# Substitutions in a minibinder against cytidine deaminase

The target is cytidine deaminase from Actinomycetes.

Target sequence: MTARTVEDPSAGCPDPAVRALVAAAFTAISSRYVLARHQIAAAVLDADGGMHLGLHLDAMVGRASVCAEAGALSAARLATGAELVAVAAVRYPKATEEATARVVPPCGLCRELLLDHAPGLRAVVHDETQLVLTPLSGLLPHKYVGTKWPAVLTRS

Starting binder sequence: GPPPEDSPEFRRQFEAAADRVEELLRARPKMSIMAAGVMAGLYSGRNAALTDRVRARLAERFPDRQ

The two are predicted to dock like this:
């Protein structure tokens, strides 16, 4: 039986915040990966330096699936009142794929949810060959903003 | 690419970035150095030398901060 080592996408990343976020998400998904159940983990960094983890939950009914980023946001909101400053998500490879985990950008639903709760949040994404932190608002430039939450009630 | 580390352009960028992060750290005593750098846009991926130099100054000036 040959155990494969999956490459951590944070290896060699020079920026410490990117490295810390990606490594945390990679460690989480590396330890919890289950085919067809848990494919992605996410980490959220708060302003006090806390790191909060979330796990993708696949479901028999696809609409019931939960994004890792939503889980990390919920965990962070429960754990701290501090501002949330950055998020990263890492997808673990299936056994039939190359043994390299990959940073993935938030899906469109998670872009909406994260920006509703943390409008200043930055996400780790690929810029050509490099991992960078970029304002999440730039990934959803004409975001729907309704009248449900007056600006004074919006969390920061 | 990024300006050479011994150039006036690099020095201007370094001082501006350090000032932004230090302002956050002084205004928010509980904020970590890493979080302040994120909020100030330090980790753009465009200038690793700048990032390293700013981090070194912050570690020196805020030795008890995460």
């Amino acid at each position: 039986m040959t155990a494969r080592t999956v490459e951590d996408p944070s290896a060699g990343c020079p920026d410490p915040a990117v490295r810390a976020l990606v490594a945390a998400a990679f460690t989480a998904i590396s330890s919890r990966y289950v085919l067809a159940r848990h494919q992605i983990a996410a980490a959220v960094l708060d302003a006090d330096g806390g790191m909060h983890l979330g796990l993708h939950l696949d479901a028999m009914v696809g609409r019931a699936s939960v994004c890792a980023e939503a889980g990390a946001l919920s965990a962070a909101r429960l754990a701290t009142g501090a501002e949330l400053v950055a998020v990263a998500a890492v997808r673990y490879p299936k056994a039939t794929e190359e043994a390299t985990a990959r940073v993935v950008p938030p899906c469109g639903l998670c872009r909406e949810l994260l920006l509703d709760h943390a409008p200043g949040l930055r996400a780790v994404v690929h810029d050509e060959t490099q991992l960078v932190l970029t304002p999440l608002s730039g990934l959803l430039p004409h975001k729907y903003v309704g009248t449900k939450w007056p600006a004074v009630l919006t969390r920061s | 690419g990024p300006p050479p580390e011994d150039s006036p352009e690099f020095r201007r960028q370094f001082e501006a970035a350090a000032d932004r992060v230090e302002e956050l750290l002084r205004a928010r005593p509980k904020m970590s150095i890493m979080a302040a750098g994120v909020m100030a846009g330090l980790y753009s991926g465009r200038n690793a030398a700048l990032t390293d130099r700013v981090r070194a100054r912050l570690a020196e000036r805020f030795p008890d901060r995460q």

All structures and binding changes come from a model's prediction of each variant's interface, and none is measured.

## 1. Met34Ala/Tyr43Phe

Met34Ala/Tyr43Phe is predicted to be severely damaging. In the starting binder, Met34 on the second helix lies against target Pro16, Ala17, Ala20 and Leu45, while Tyr43 in the following loop covers target Asp15, Pro16 and Ala17. Alanine removes most of one side chain and phenylalanine takes the hydroxyl from the other. The variant cannot be placed reliably on the target, so the cause is unresolved. The starting design remains the parent sequence.

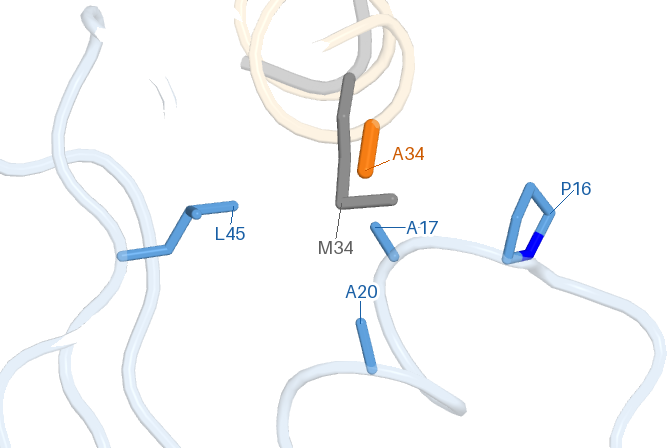
Met34Ala, with the old side chain in gray, the new one in orange, and target Pro16, Ala17, Ala20 and Leu45 in blue. Only one of the repeated predictions is pictured each time, with dashes for its possible hydrogen bonds; a bond that most other predictions lack is treated as absent in the text.

## 2. Tyr43Lys/Arg46Asn

Predicted affinity is essentially unchanged by Tyr43Lys/Arg46Asn. Lys43 gives up the tyrosine's packing and finds no lasting partner, while loop position 46 trades a glancing contact with target Asp127 for one with Gln130. Binder Gly45 moves its backbone hydrogen bond from target Asp15 to Gln130. Target Asp15 instead gains packing from binder Ser44 and a salt bridge from binder Arg55, which may offset the missing ring. Neither substitution is kept.

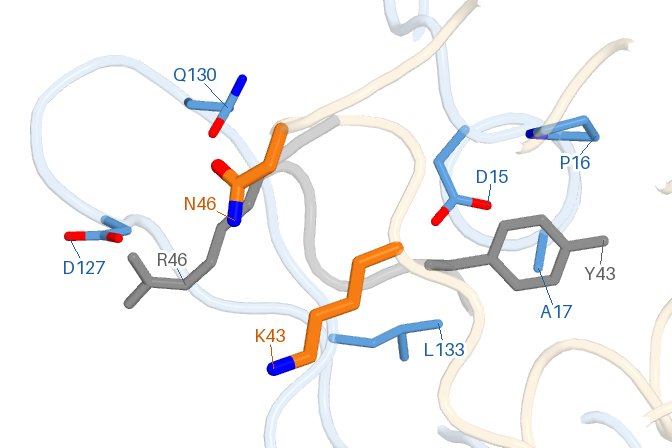
Tyr43Lys/Arg46Asn beside target Asp15, Pro16, Ala17, Asp127, Gln130 and Leu133.

## 3. Met31Phe/Ser32Tyr

Met31Phe/Ser32Tyr brings a large predicted loss. In the parent sequence, both loop residues hold target Ala47, Met31 through packing and Ser32 through a hydrogen bond between backbones. Two aromatic rings may be too bulky where the chains approach so closely, although the variant has no dependable binding geometry to confirm this. The parent sequence stands.

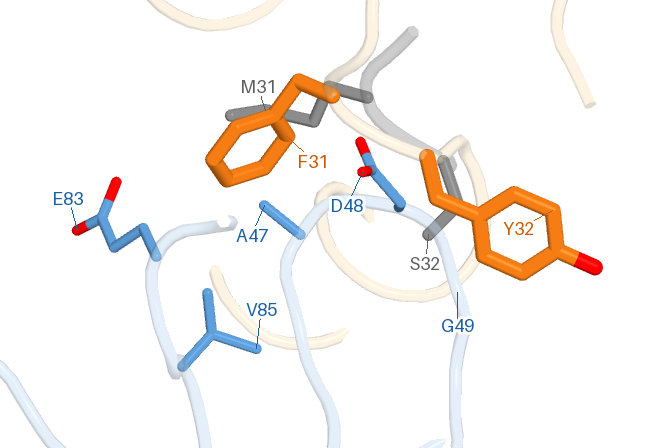
Met31Phe/Ser32Tyr with target Ala47, Asp48, Gly49, Glu83 and Val85.

## 4. Lys30Gly/Tyr43Gln

With Lys30Gly/Tyr43Gln, predicted binding is weaker. Binder Lys30 rests its positively charged side chain against target Asp48, whereas glycine only grazes that loop. Gln43 exchanges the tyrosine's contacts for packing against target Leu133 and a hydrogen bond to its backbone. Binder Ala35 and Ser44 gain packing, but Gly45 loses its bond to target Asp15. Removing a lysine beside an acid plausibly contributes to the loss, and the pair is dropped.

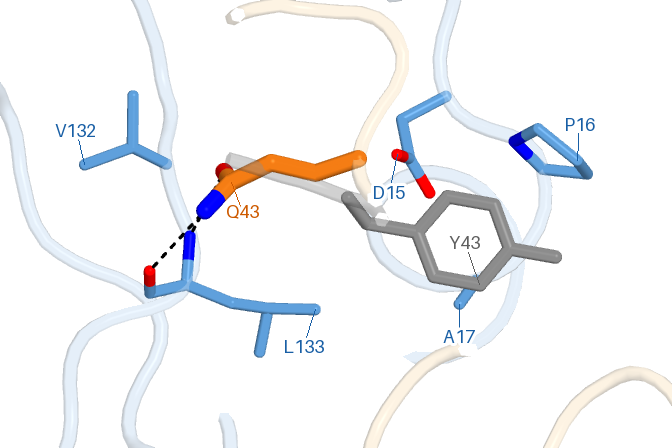
Tyr43Gln among target Asp15, Pro16, Ala17, Val132 and Leu133.

## 5. Met34Glu/Ser44Asp

Met34Glu/Ser44Asp is predicted to be advantageous. Glu34 surrenders the methionine's hydrophobic packing and only brushes target Pro16 and Ala17. In the binder's loop, Ser44 had little contact with the target, but Asp44 forms a salt bridge with target Arg122. That arginine also gains a hydrogen bond to the backbone of binder Met39, while binder Gly45 releases target Asp15. The new charge pair may outweigh the lost packing, though neither substitution is tested alone. Both enter the parent sequence.

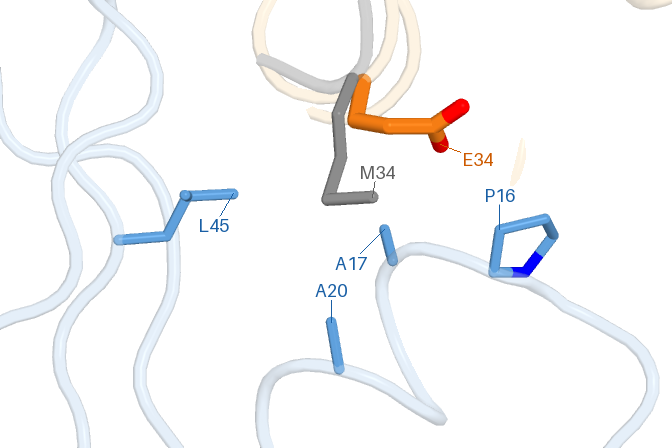
Met34Glu next to target Pro16, Ala17, Ala20 and Leu45.

## 6. Tyr43Ile/Asp44Ala

Predicted affinity falls steeply with Tyr43Ile/Asp44Ala. In the current parent sequence, Tyr43 contacts target Asp15, Pro16, Ala17 and Leu133, and its backbone bonds to that of Leu133. Isoleucine replaces the ring with a shorter, branched group, and alanine cannot maintain the salt bridge to target Arg122. No trustworthy complex emerges to show which matters more, and the variant is discarded.

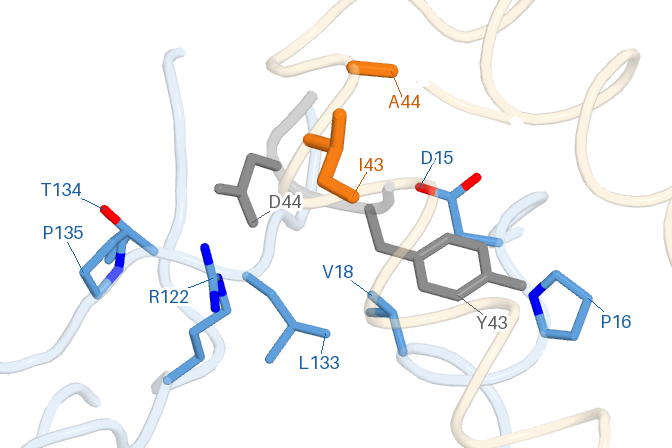
Tyr43Ile/Asp44Ala laid onto the parent's pose, near target Asp15, Pro16, Arg122 and Leu133.

## 7. Val38Ala/Met39Trp

Val38Ala/Met39Trp makes predicted binding much weaker. On the binder's second helix, Val38 fits against target Val85 and Leu133. Alanine keeps the backbone hydrogen bond to target Arg122 but loses that nonpolar contact. Trp39 spreads over target Glu83 and Val85 without the methionine's backbone bond to Arg122, and binder Asp44 loses its salt bridge. Shrinking one side chain and enlarging its neighbour may seat the helix less well, despite added packing by binder Glu34. Neither change is retained.

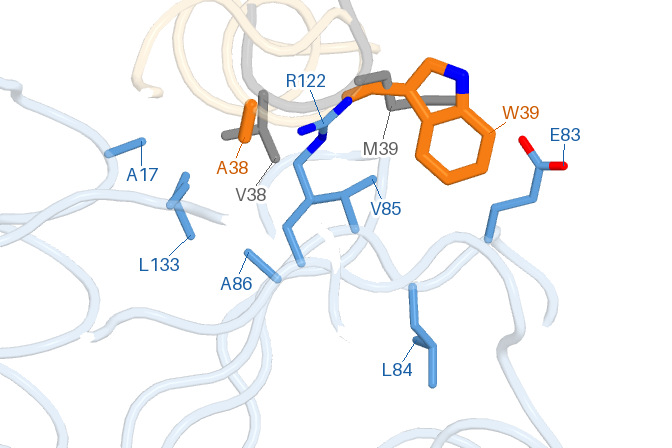
Val38Ala/Met39Trp facing target Glu83, Val85, Arg122 and Leu133.

## 8. Tyr43Phe/Asp44Ser

A large predicted loss follows Tyr43Phe/Asp44Ser, and the parent sequence is unchanged. Phenylalanine preserves the ring that lay against target Asp15, Pro16, Ala17 and Leu133, but serine lacks the charge that paired with target Arg122. The binder's placement becomes uncertain. Removal of Asp44 is shared with variant 6, which suggests that this parent sequence depends on it, although position 43 changes both times.

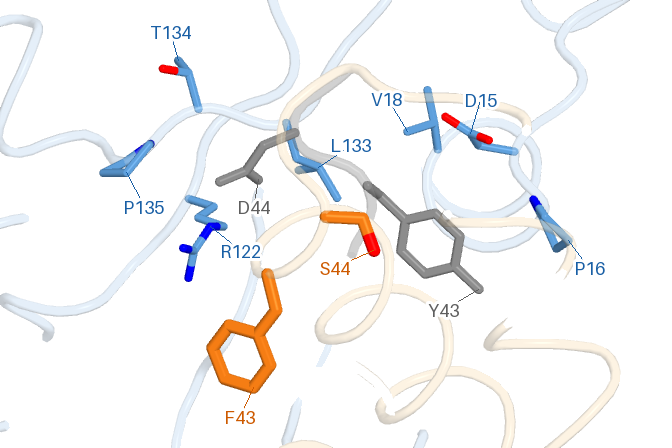
Tyr43Phe/Asp44Ser superposed on the parent's pose, with target Asp15, Pro16, Arg122 and Leu133.

## 9. Ser32Thr/Tyr43Ile

Predicted affinity rises with Ser32Thr/Tyr43Ile, and both substitutions are carried forward. Thr32 keeps the backbone bond to target Ala47 and, with its extra methyl group, now packs against target Asp48. Ile43 makes only marginal contact, and its loop engages differently. Binder Asp44 takes over the backbone pairing with target Leu133, and binder Arg46 settles against target Asp127.

The gain comes even though target Arg122 loses its links to binder Met39 and Asp44, and binder Glu34 approaches the like charge of target Asp15. Since Ile43 is acceptable here, Asp44Ala looks the likelier problem in variant 6.

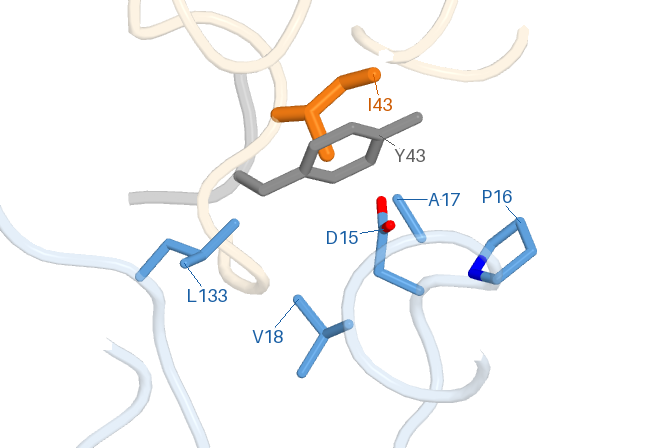
Tyr43Ile alongside target Asp15, Pro16, Ala17, Val18 and Leu133.

## 10. Val38Phe/Ala40Leu

Val38Phe/Ala40Leu is predicted to be strongly damaging and is not adopted. Phe38 retains the valine's contacts and also reaches target Ala17, Val18, Leu45 and Ala86. Leu40, like the alanine before it, scarcely meets target Arg122. Elsewhere, binder Glu34 gains packing with target Ala17 and binder Arg46 loses packing with target Asp127. These contacts do not readily explain so large a loss, but they show that touching more of the target need not improve a prediction.

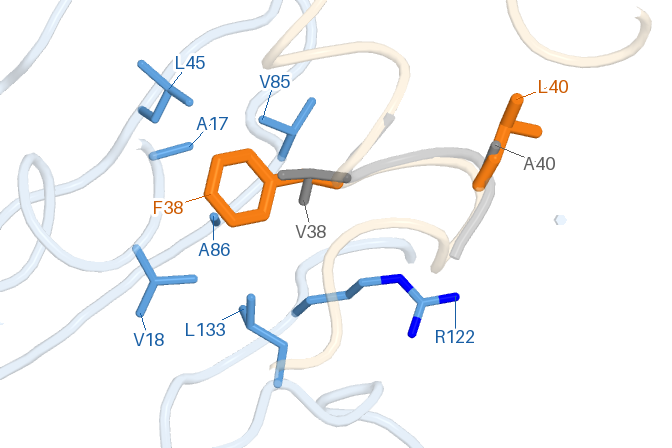
Val38Phe/Ala40Leu with target Ala17, Val18, Leu45, Val85, Ala86, Arg122 and Leu133.

## 11. Asp44Ala/Arg55Met

For Asp44Ala/Arg55Met, predicted binding is far weaker. Arg55, on the binder's third helix, forms a salt bridge with target Asp15 and leans on Pro16. Methionine could supply packing but carries no charge. Alanine could in principle keep the backbone bond from position 44 to target Leu133, though it may alter the loop's shape. With no reliable arrangement of the two chains, these effects cannot be separated. The parent sequence is retained.

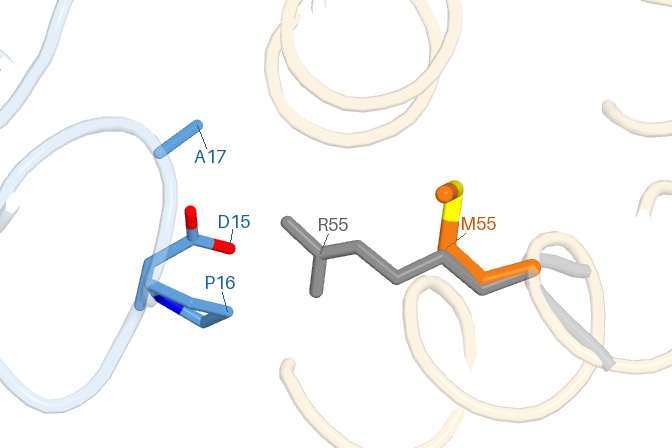
Arg55Met placed on the parent's pose beside target Asp15, Pro16 and Ala17.

## 12. Lys30Gly/Thr32Ser

Lys30Gly/Thr32Ser produces a heavy predicted loss and is set aside. Both parent residues lie against target Asp48, with Lys30 also forming a salt bridge, and the variant has no well-defined position on the target. Serine served at position 32 in earlier parent sequences, whereas Lys30Gly also accompanied a loss in variant 4. The missing charge, or the flexibility of glycine, is therefore the more plausible cause.

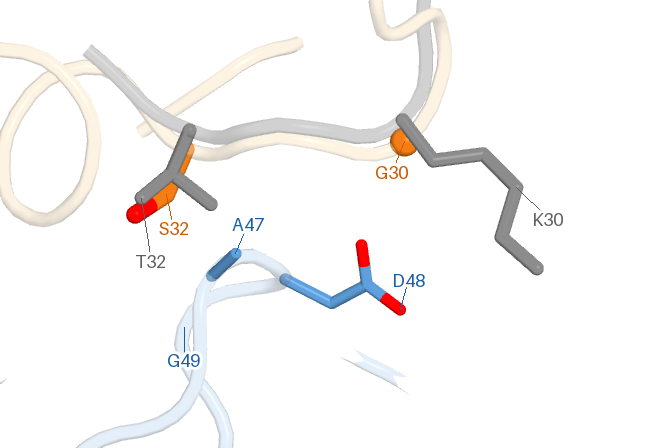
Lys30Gly/Thr32Ser opposite target Ala47, Asp48 and Gly49.

## 13. Arg46Met/Arg55Glu

With Arg46Met/Arg55Glu, predicted affinity falls sharply. In the parent sequence, Arg46 lies along target Val132 and Asp127 and forms a salt bridge with the latter. Methionine removes that charge, while Glu55 puts an acid where arginine paired with target Asp15. Lost attraction and added repulsion are a reasonable interpretation, but the modelled complex is too uncertain to inspect. Both arginines stay.

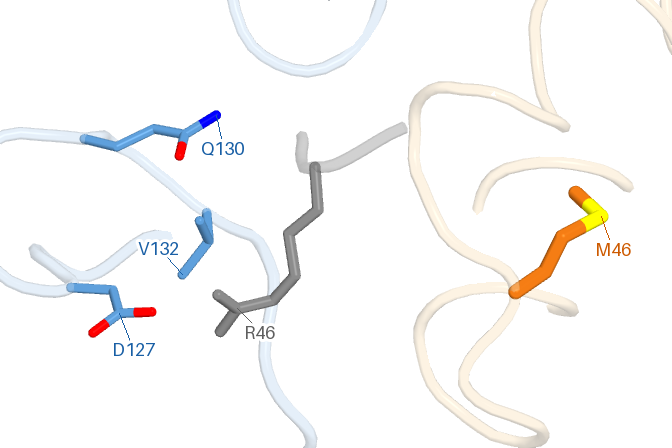
Arg46Met overlaid on the parent's pose, with target Asp127, Gln130 and Val132.

## 14. Gly41Asn/Arg46Tyr

Gly41Asn/Arg46Tyr is predicted to be highly damaging. Binder Gly41 sits just past the second helix and hardly contacts target Arg122, so any role may lie in letting the backbone turn. Tyrosine at position 46 cannot reproduce the salt bridge to target Asp127. Either change could unsettle the loop, and no convincing bound structure distinguishes them. The parent sequence carries on.

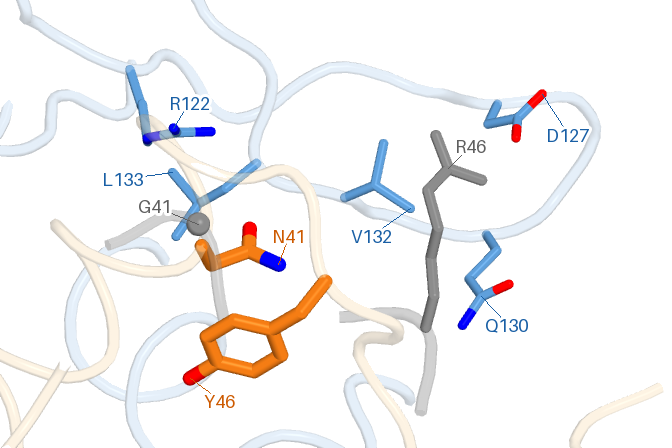
Gly41Asn/Arg46Tyr mapped onto the parent's pose, near target Arg122, Asp127, Gln130, Val132 and Leu133.

## 15. Ala35Arg/Asp44Glu

Predicted binding weakens greatly with Ala35Arg/Asp44Glu. The small Ala35 on the binder's second helix sits against target Ala47, where arginine may not have room. Glu44 preserves the negative charge but lengthens a residue whose backbone pairs with target Leu133. Crowding is only an inference, because the variant's contacts cannot be assigned with confidence. Neither substitution goes forward.

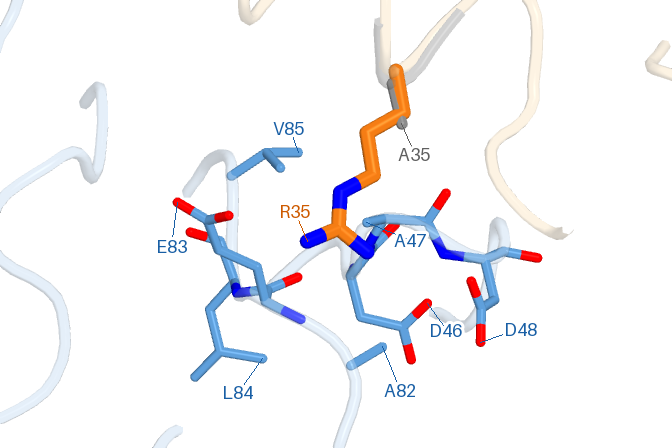
Ala35Arg laid onto the parent's pose, among target Asp46, Ala47, Asp48, Glu83 and Val85.

## 16. Arg46Ser/Arg55Met

Arg46Ser/Arg55Met gives a large predicted loss and is rejected. It removes the charges that paired with target Asp127 and Asp15, leaving the binding geometry unresolved. Unlike variant 13, it adds no acid, so a charge reversal is not needed for the loss. Arg55 is replaced in variants 11, 13 and 16, which points toward its importance without isolating it.

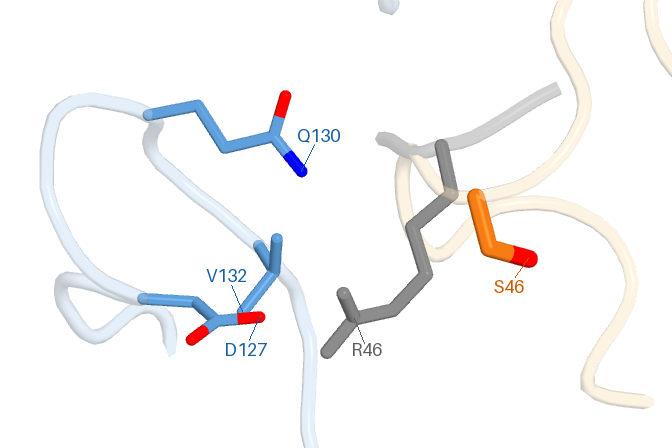
Arg46Ser near target Asp127, Gln130 and Val132.

## 17. Met39His/Ile43Tyr

Predicted affinity falls with Met39His/Ile43Tyr. His39 hydrogen bonds to target Glu83 but gives up the methionine's packing against Glu83 and Val85. Tyr43 regains contact with target Asp15, Ala17 and Leu133 and reclaims the backbone bond from binder Asp44, while binder Arg46 loses packing with target Asp127. Reduced cover of Val85 or the shifted loop contacts may be responsible, even though binder Glu34 is no longer close to target Asp15. The parent sequence is kept.

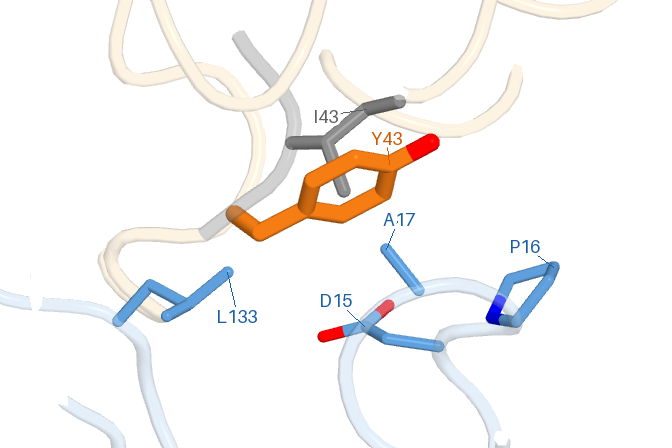
Ile43Tyr with target Asp15, Pro16, Ala17 and Leu133.

## 18. Ile43Phe/Thr51Ser

Ile43Phe/Thr51Ser yields a predicted gain and becomes the parent sequence. Like the residues they replace, Phe43 only skims target Asp15, Ala17 and Leu133, and Ser51 on the third helix scarcely reaches Asp15. Their own contacts thus do not explain the gain. Nearby, binder Asp44 adds packing against target Leu133, and binder Arg46 leaves target Asp127 to hydrogen bond with the Leu133 backbone. The benefit may be indirect, through a closer fit of the loop along this target strand.

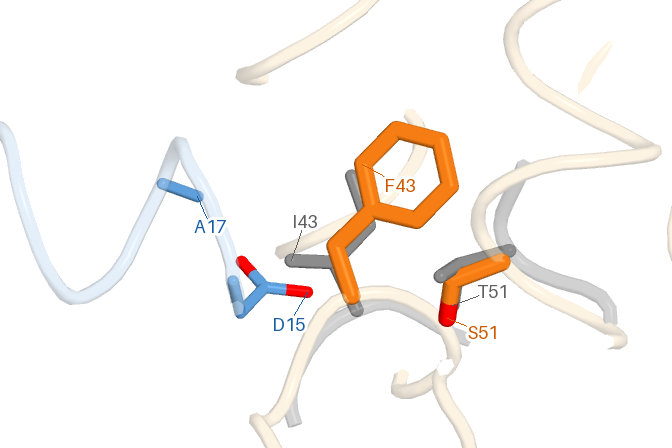
Ile43Phe/Thr51Ser beside target Asp15 and Ala17.

## The resulting design

Variant 18 is the best design overall. It differs from the start by Ser32Thr/Met34Glu/Tyr43Phe/Ser44Asp/Thr51Ser, and has a confidently modelled interface and much stronger predicted binding.

Final binder sequence: GPPPEDSPEFRRQFEAAADRVEELLRARPKMTIEAAGVMAGLFDGRNAALSDRVRARLAERFPDRQ

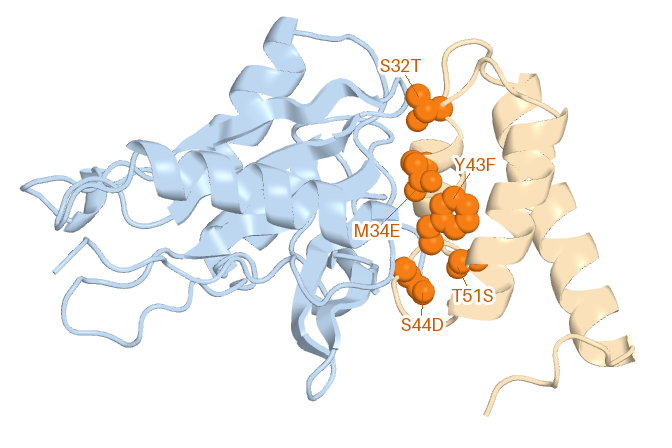
The final complex, with the target in pale blue, the binder in pale orange and the side chains that differ from the start as orange spheres.

## What the predictions favor

Because substitutions came in pairs, preferences at single positions are inferences. At the centre, the predictions favor modestly sized nonpolar side chains: binder Met31 and Ala35 against target Ala47, Val38 against target Val85 and Leu133, and Met39 over target Val85. Around them, positive residues meet the target's acids, with binder Arg28, Lys30 and Arg55 paired to target Glu83, Asp48 and Asp15 respectively. Arg28 was never varied.

Backbone hydrogen bonds secure both binder loops. A small residue at position 32, threonine in the best design, bonds to target Ala47, while binder Asp44, Gly45 and Arg46 follow the target strand from Gln130 to Leu133. Aspartate appears preferred at position 44 even without its salt bridge. Binder positions 34 and 43 can give up close packing, and their best residues probably depend on their neighbours.

The predictions argue against adding bulk near target Ala47, resizing binder Val38, replacing Asp44 once it is present, and removing the positive charge at binder position 30 or 55.